# Tuning a minibinder against an ATP synthase delta/epsilon domain

A lysine extends from a strand of the target, with leucines and arginines nearby, making a site that is part oily and part charged. The target is an ATP synthase F1 complex delta/epsilon subunit N-terminal domain-containing protein from an Omnitrophica bacterium.

Target sequence: MKLIILTSRERLYRDEVKEAILPGRDGELSVWDFHQPFLCRLRRGYIEAVKPGAGSARPARLFLVKDGLAKMRGNVLTVLAEV

Starting minibinder, 94 residues: MSDERIDALLDEALEELIARLKEVLAKAPGGERVDPALLEEAIESARAELAAIKRMAEEKNWSEEELKAYLKLWIEMELDFIRNFIEEELRRSQ

Folding the sequences together gives this model.
């Protein structure tokens, strides 16, 4: 699945990921390929981007956000983040 | 900022998004093969997203400039999504 993270100042991330873990207002949300469509408000916390191909390896990127809006549609996860 | 001004900016952003989406679909190679329902789906999704942006702007007490900057970013995001979708459709049709 493609993960895109944008802020008002810059694009923080655009790449293929195996999983994204979001700090949703209703709790932590794990997003995988072909997850059903959703719109979710974020809370302060970390977005974790887990790269593919990591058998026992755990290549992850972390993005600290204060707030945001995450949208899943068409196997693309897009985040408008406040940092 | 007044509620009426927030609503006006949201309406302007939606109007701009719709015009820009139609332009991208009309200009892109293979854009005519894109299902017309995709545009309607994008508009419906955009209304829900704008409602969320309004709640965020009210909660954070954004200035007009802050809301405008966020709406420009939101439009760019939707356009990037559509361009990526068109590129994937073209790649699959080869």
């Amino acid at each position: 699945m493609k993960l895109i993270i944008l802020t008002s100042r810059e694009r923080l991330y655009r790449d293929e990921v195996k999983e994204a873990i979001l700090p949703g207002r209703d709790g932590e949300l794990s997003v995988w390929d072909f997850h059903q469509p959703f719109l979710c408000r974020l809370r302060r916390g970390y977005i974790e981007a887990v790269k593919p191909g990591a058998g026992s390896a755990r290549p992850a990127r972390l993005f600290l956000v204060k707030d945001g809006l995450a949208k899943m549609r068409g196997n693309v996860l897009t985040v408008l983040a406040e940092v | 900022m007044s509620d009426e001004r927030i609503d006006a900016l949201l309406d302007e952003a939606l109007e701009e998004l719709i015009a820009r989406l139609k332009e991208v679909l009309a200009k892109a190679p293979g854009g005519e093969r894109v299902d017309p329902a995709l545009l309607e789906e994008a508009i419906e999704s955009a209304r829900a997203e704008l409602a969320a942006i309004k709640r965020m702007a009210e909660e954070k007490n954004w200035s007009e400039e802050e809301l405008k900057a966020y709406l420009k970013l939101w439009i760019e995001m939707e356009l990037d999504f559509i361009r990526n979708f068109i590129e994937e459709e073209l790649r699959r049709s080869q």

Every structure here is modeled, and every verdict on binding is computed from those models rather than measured. Each mutant is built on the template, the best design so far, and compared with it.

## Around the target's K71 and R73

The binder meets the target with helices 2 and 3. E78K reverses the charge of a helix 3 glutamate that forms salt bridges with target K71 and R73. Predicted affinity decreases sharply. No reliable bound arrangement emerges, probably because repulsion takes the place of attraction.

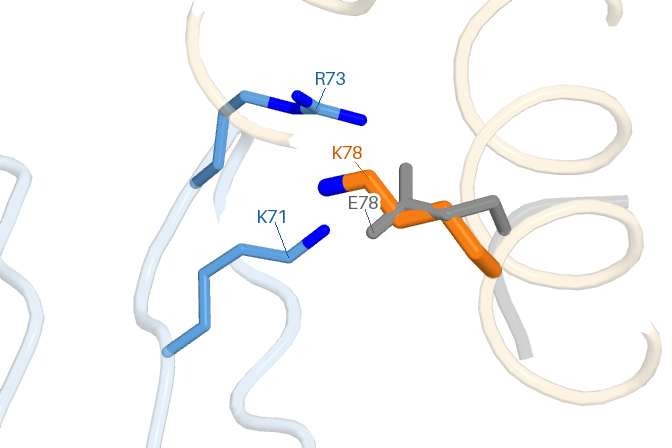
E78K laid onto the template's pose beside target K71 and R73, with the old side chain gray, the new one orange and target residues blue. Each close-up shows one of several predicted models, with close polar atoms joined by dashes; only those that persist from model to model count as bonds in the text.

E78D shortens the same bridging glutamate while keeping its charge. Predicted binding is stronger, and this mutant becomes the template. Aspartate pairs only with target K71, which suggests that the fit of an acid matters more than how many partners it has.

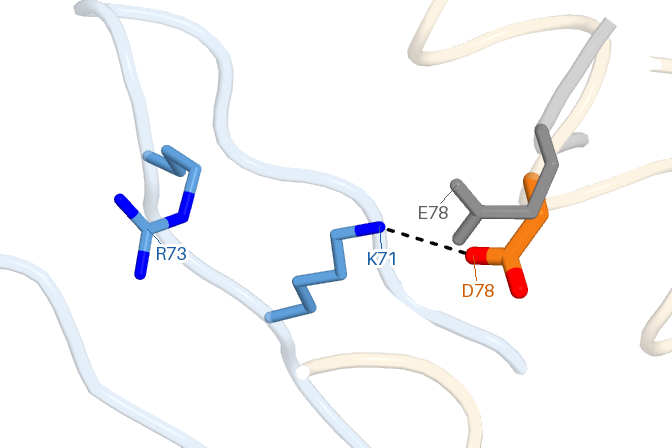
E78D with target K71 and R73.

E49Q/R92F neutralizes a helix 2 glutamate that lies against target L39 and pairs with K71, and replaces an arginine with no lasting target contact. The pair is predicted to be very damaging. The binder cannot be placed with confidence; the lost charge is the likelier cause, though neither replacement is tested alone.

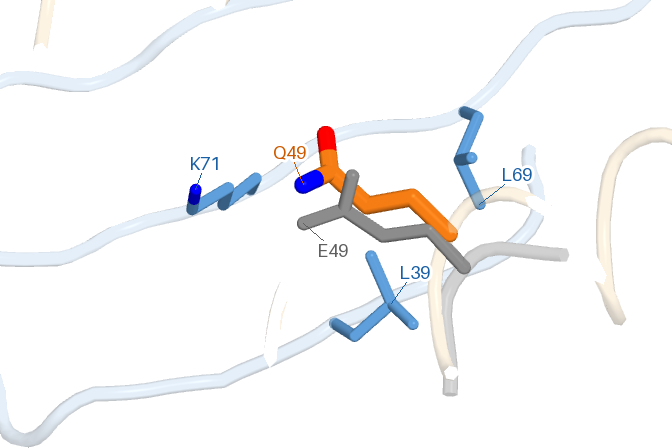
E49Q with target L39, L69 and K71.

E41A/A48V alters helix 2 residues that graze target R73 and L39, respectively. Predicted affinity decreases, and the binding mode becomes uncertain. Such faint original contacts do little to explain the loss.

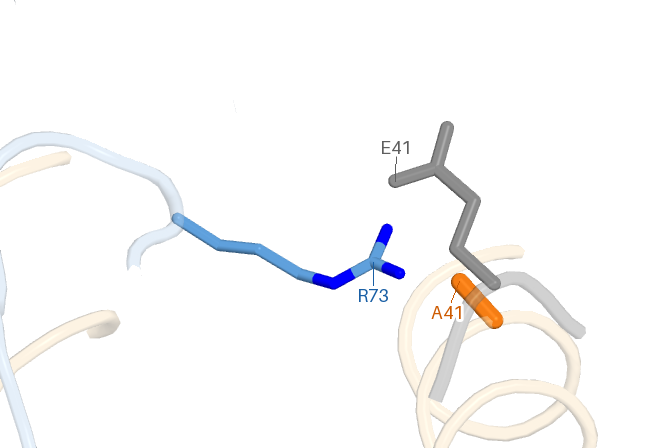
E41A beside target R73.

S45R/K60N/F81A/F85Y spans both contacting helices. Binder S45 brushes target K71, binder K60 pairs with target D67 and E82, and binder F81 rests on target K71, R73 and V76, while binder F85 has no steady partner. Predicted binding is weaker, with no dependable pose. An arginine near positive charges, lost salt bridges or the missing ring at 81 could each contribute.

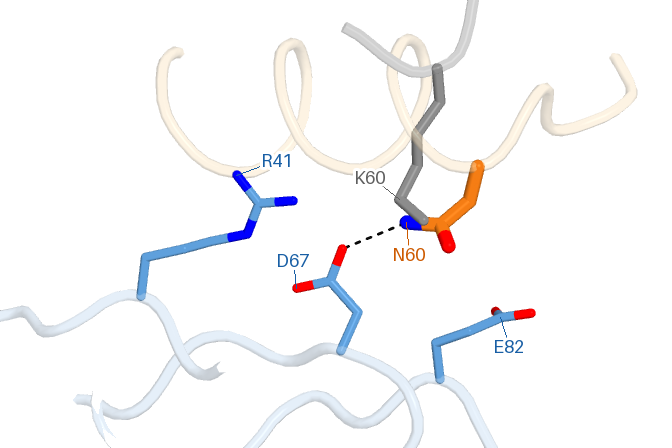
K60N with target R41, D67 and E82.

S45E/Y70M replaces that same serine beside target K71, along with a helix 3 tyrosine lying on target L80. Predicted affinity increases, and both replacements are kept. Binder E45 bridges target K71 and R73, while M70 preserves the contact with target L80. The added charge pairing plausibly helps, although this mutant cannot apportion the gain.

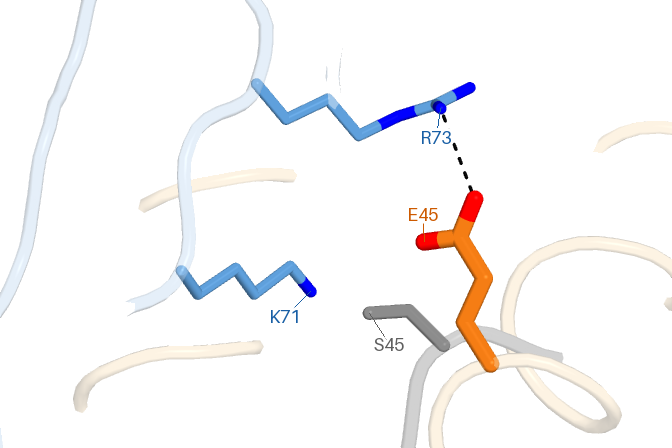
S45E with target K71 and R73.

## The patch around the target's L6 and L80

A69M/L73I changes a helix 3 alanine that skims target S8 and a leucine nestled against target L6, T7 and S8. Predicted binding is much weaker. The methionine still hardly meets the target, the isoleucine trades target L6 for L80, and binder M56 leaves target G68. Isoleucine branches close to the backbone and may sit poorly in this helix, but its effect is not isolated.

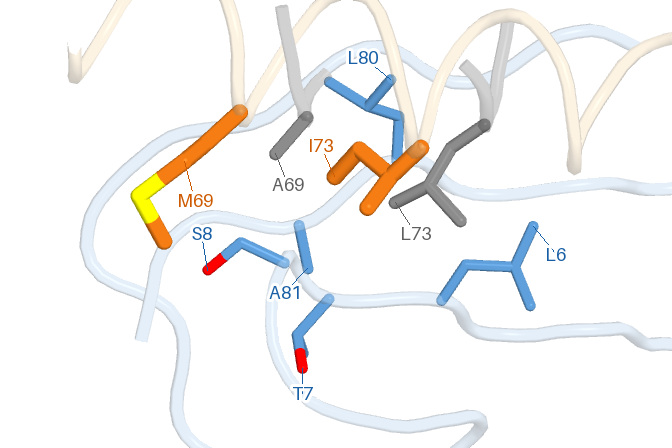
A69M/L73I with target L6, T7, S8, L80 and A81.

M77L replaces a helix 3 methionine touching target K71, T78 and L80. The change is predicted to be damaging. Leucine gains target I4 and L6 but leaves K71, which also loses its salt bridge to binder E45. A flexible, unbranched chain seems better suited to this space.

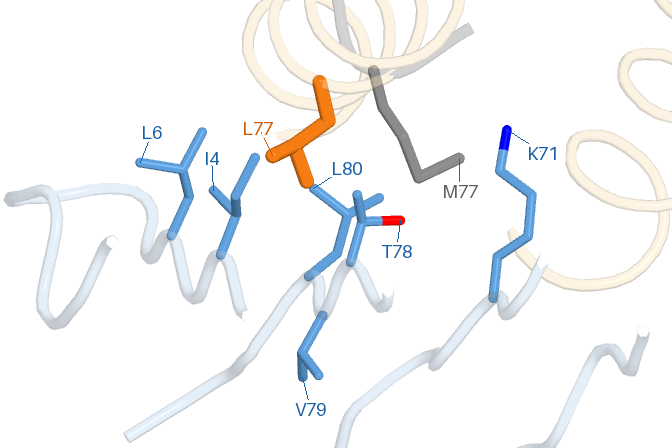
M77L with target I4, L6, K71, T78 and L80.

## Near the target's L69 and R41

A52I enlarges a helix 2 alanine that sits on target L69. It is predicted to be advantageous and enters the template. Isoleucine reaches target L39 and R41 as well, and neighboring binder I53 now meets target L69. The larger hydrophobic group probably fills room that alanine leaves empty.

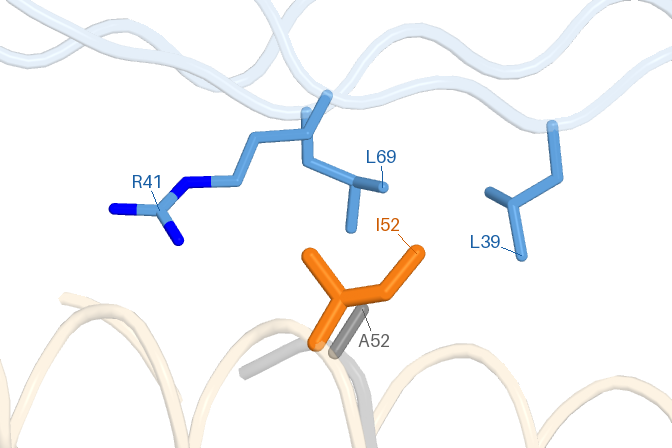
A52I with target L39, R41 and L69.

R20L/K27E/R55E/W62Y replaces two helix 1 residues without steady target contacts, a helix 2 arginine just touching target R41, and a loop tryptophan grazing target E82. Predicted affinity increases, so all four carry forward. Binder E55 pairs with target R25 and R41, and binder Y62 hydrogen-bonds to target E82; the helix 1 positions stay uninvolved. Binder K60 also gains a hydrogen bond to the backbone of target K66. Any of these polar contacts may contribute.

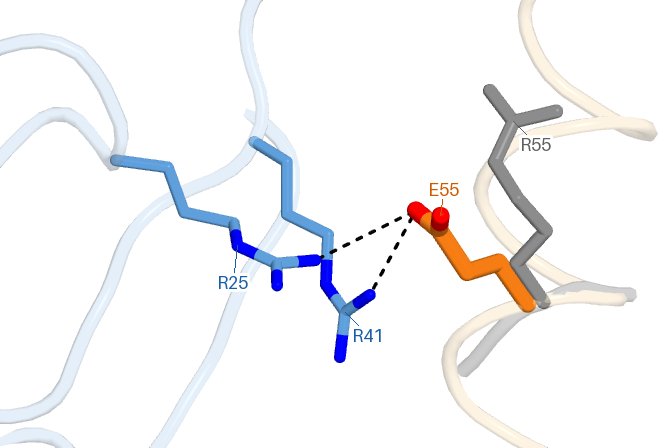
R55E with target R25 and R41.

## Across both contacting helices

L38P/L73Q/W74I/M77I combines a helix 2 position lacking steady contacts with a cluster on helix 3. There, the leucine touches target L6, T7 and L80, the tryptophan brushes L80, and the methionine meets K71, T78 and L80. Predicted binding is weaker. Binder Q73 hydrogen-bonds to the backbone of target T7, but position 77 loses target K71 and L80. That loss, or proline disrupting a helix, could be responsible.

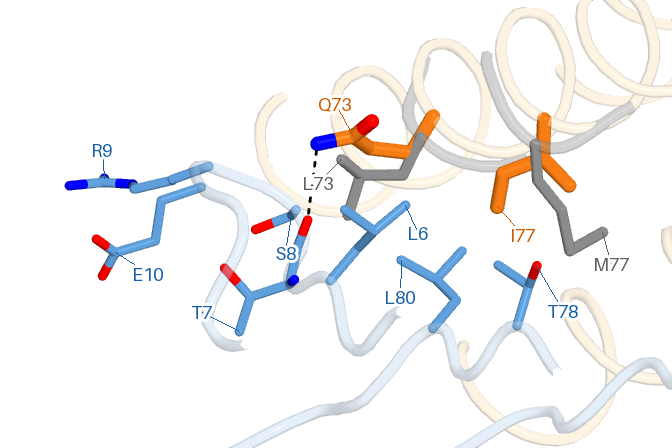
L73Q/M77I with target residues including L6, T7, S8, T78 and L80.

E55D/M56G shortens the acid paired with target R25 and R41 and removes a side chain lying across target R41, D67 and G68. Predicted affinity decreases steeply, and no convincing complex forms in the model. Glycine offers little packing and tends to loosen helices, while aspartate may fall short of the arginines.

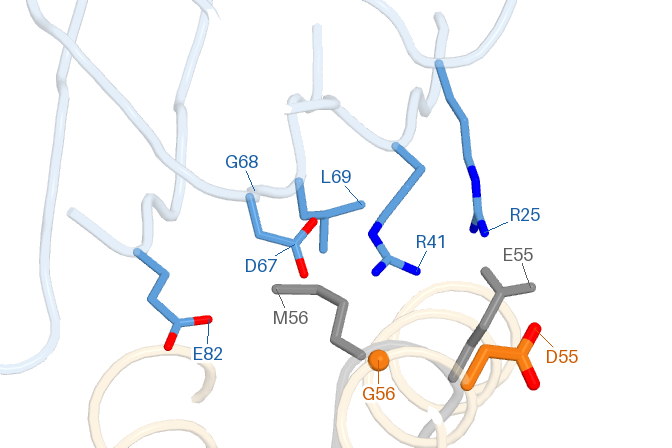
E55D/M56G with target residues including R25, R41, D67 and G68.

E59K/F81H reverses another acid paired with target R25 and R41, and swaps the ring covering target K71, R73, V76 and T78. The combination is predicted to be tolerated, with essentially no change, and the template stays as it is. Binder K59 puts like charge near target R41, while H81 keeps most of the ring's contacts and hydrogen-bonds to target T78. A loss and a gain may cancel, or both may be small.

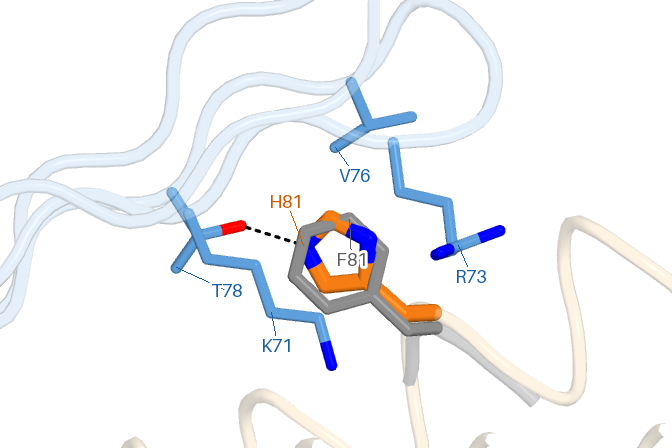
F81H with target K71, R73, V76 and T78.

E45S returns the glutamate bridging target K71 and R73 to the original serine. Predicted binding weakens. Serine only skims target L39 and K71, and binder M77 also loses touch with that lysine. Reverting one residue shows what the earlier double mutant could not: the glutamate itself contributes, probably through its charge.

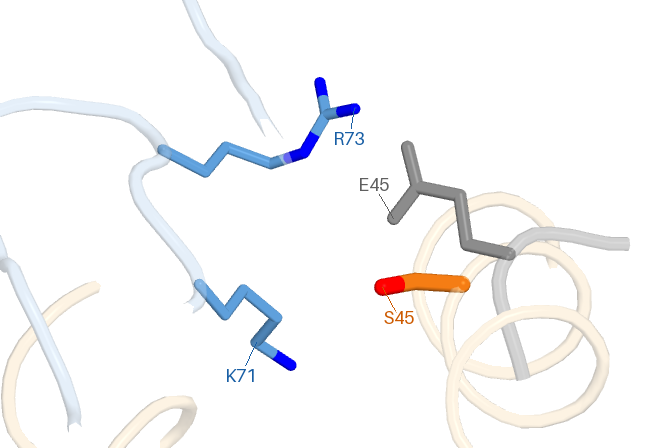
E45S with target K71 and R73.

K60F replaces a helix 2 lysine that pairs with target D67 and hydrogen-bonds to the K66 backbone, though it lies near the target's positive R41. Predicted affinity decreases. Phenylalanine leans on target K66 and D67 but makes neither polar bond, so those bonds appear to outweigh the nearby repulsion.

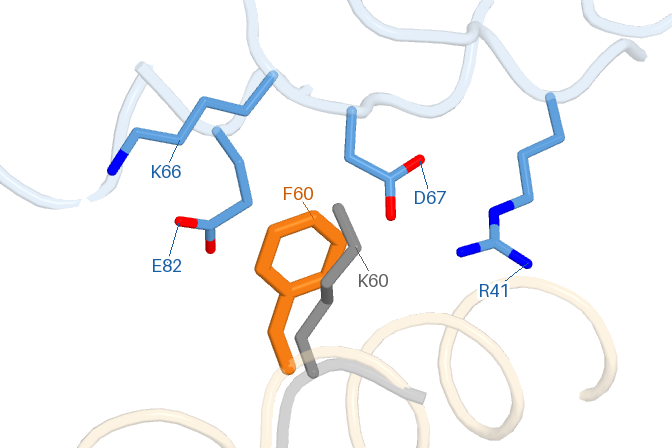
K60F with target R41, K66, D67 and E82.

L73A/F85G trims the leucine on target L6, T7 and L80 and a phenylalanine with no stable target contact. Predicted binding is stronger, and both replacements are adopted. Alanine makes only glancing contact, while binder M77 gains target L69 and binder N84 hydrogen-bonds to the backbone of target G74. Less bulk may let helix 3 settle differently, though either replacement could be the cause.

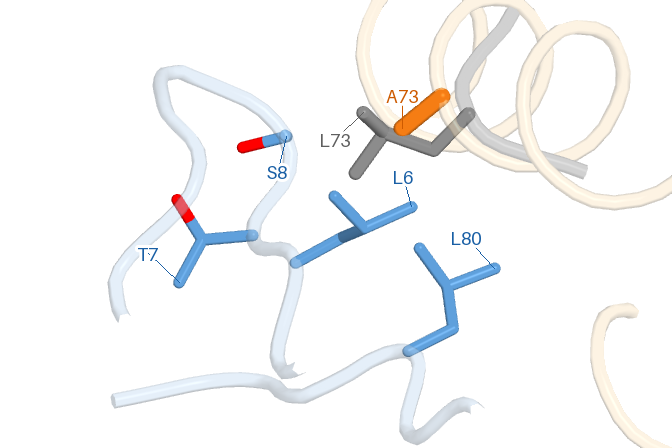
L73A with target L6, T7, S8 and L80.

## The whole interface

This last template is the best overall, with a confidently modeled interface and far stronger predicted binding than the start. It carries R20L/K27E/S45E/A52I/R55E/W62Y/Y70M/L73A/E78D/F85G.

Final sequence: MSDERIDALLDEALEELIALLKEVLAEAPGGERVDPALLEEAIEEARAELAIIKEMAEEKNYSEEELKAMLKAWIEMDLDFIRNGIEEELRRSQ

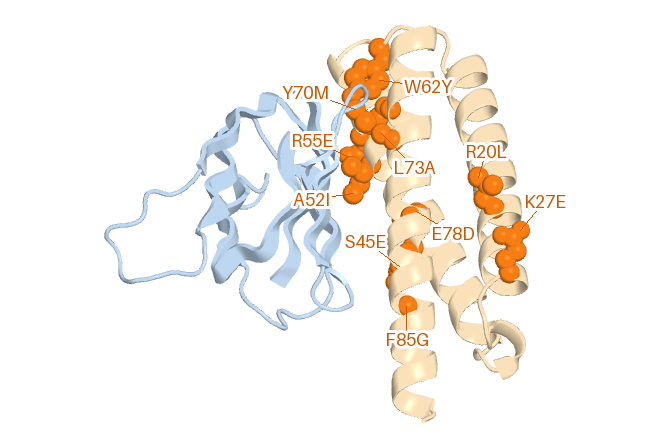
The final complex, with the target pale blue, the binder pale orange and side chains that differ from the start as orange spheres.

The predictions favor acids facing the target's positive charges: binder E45, E49 and the shorter D78 around target K71, with E45 also reaching target R73, and binder E55 opposite target R41. Binder E59 pairs with target R25 and R41 but seems less essential. Lysine at binder position 60 suits target D67.

Between the charges, the models favor hydrophobic packing from binder I52, M56 and the unbranched M77, with a ring at 81. Tyrosine at 62 and a small residue at 73 belong to favorable combinations, though neither is tested alone.

The clearest things to avoid are positive charge at binder position 78, loss of the acids near target K71, leucine at 77 and phenylalanine at 60. Combined replacements also cast suspicion on isoleucine at 73 and on glycine or proline in helix 2.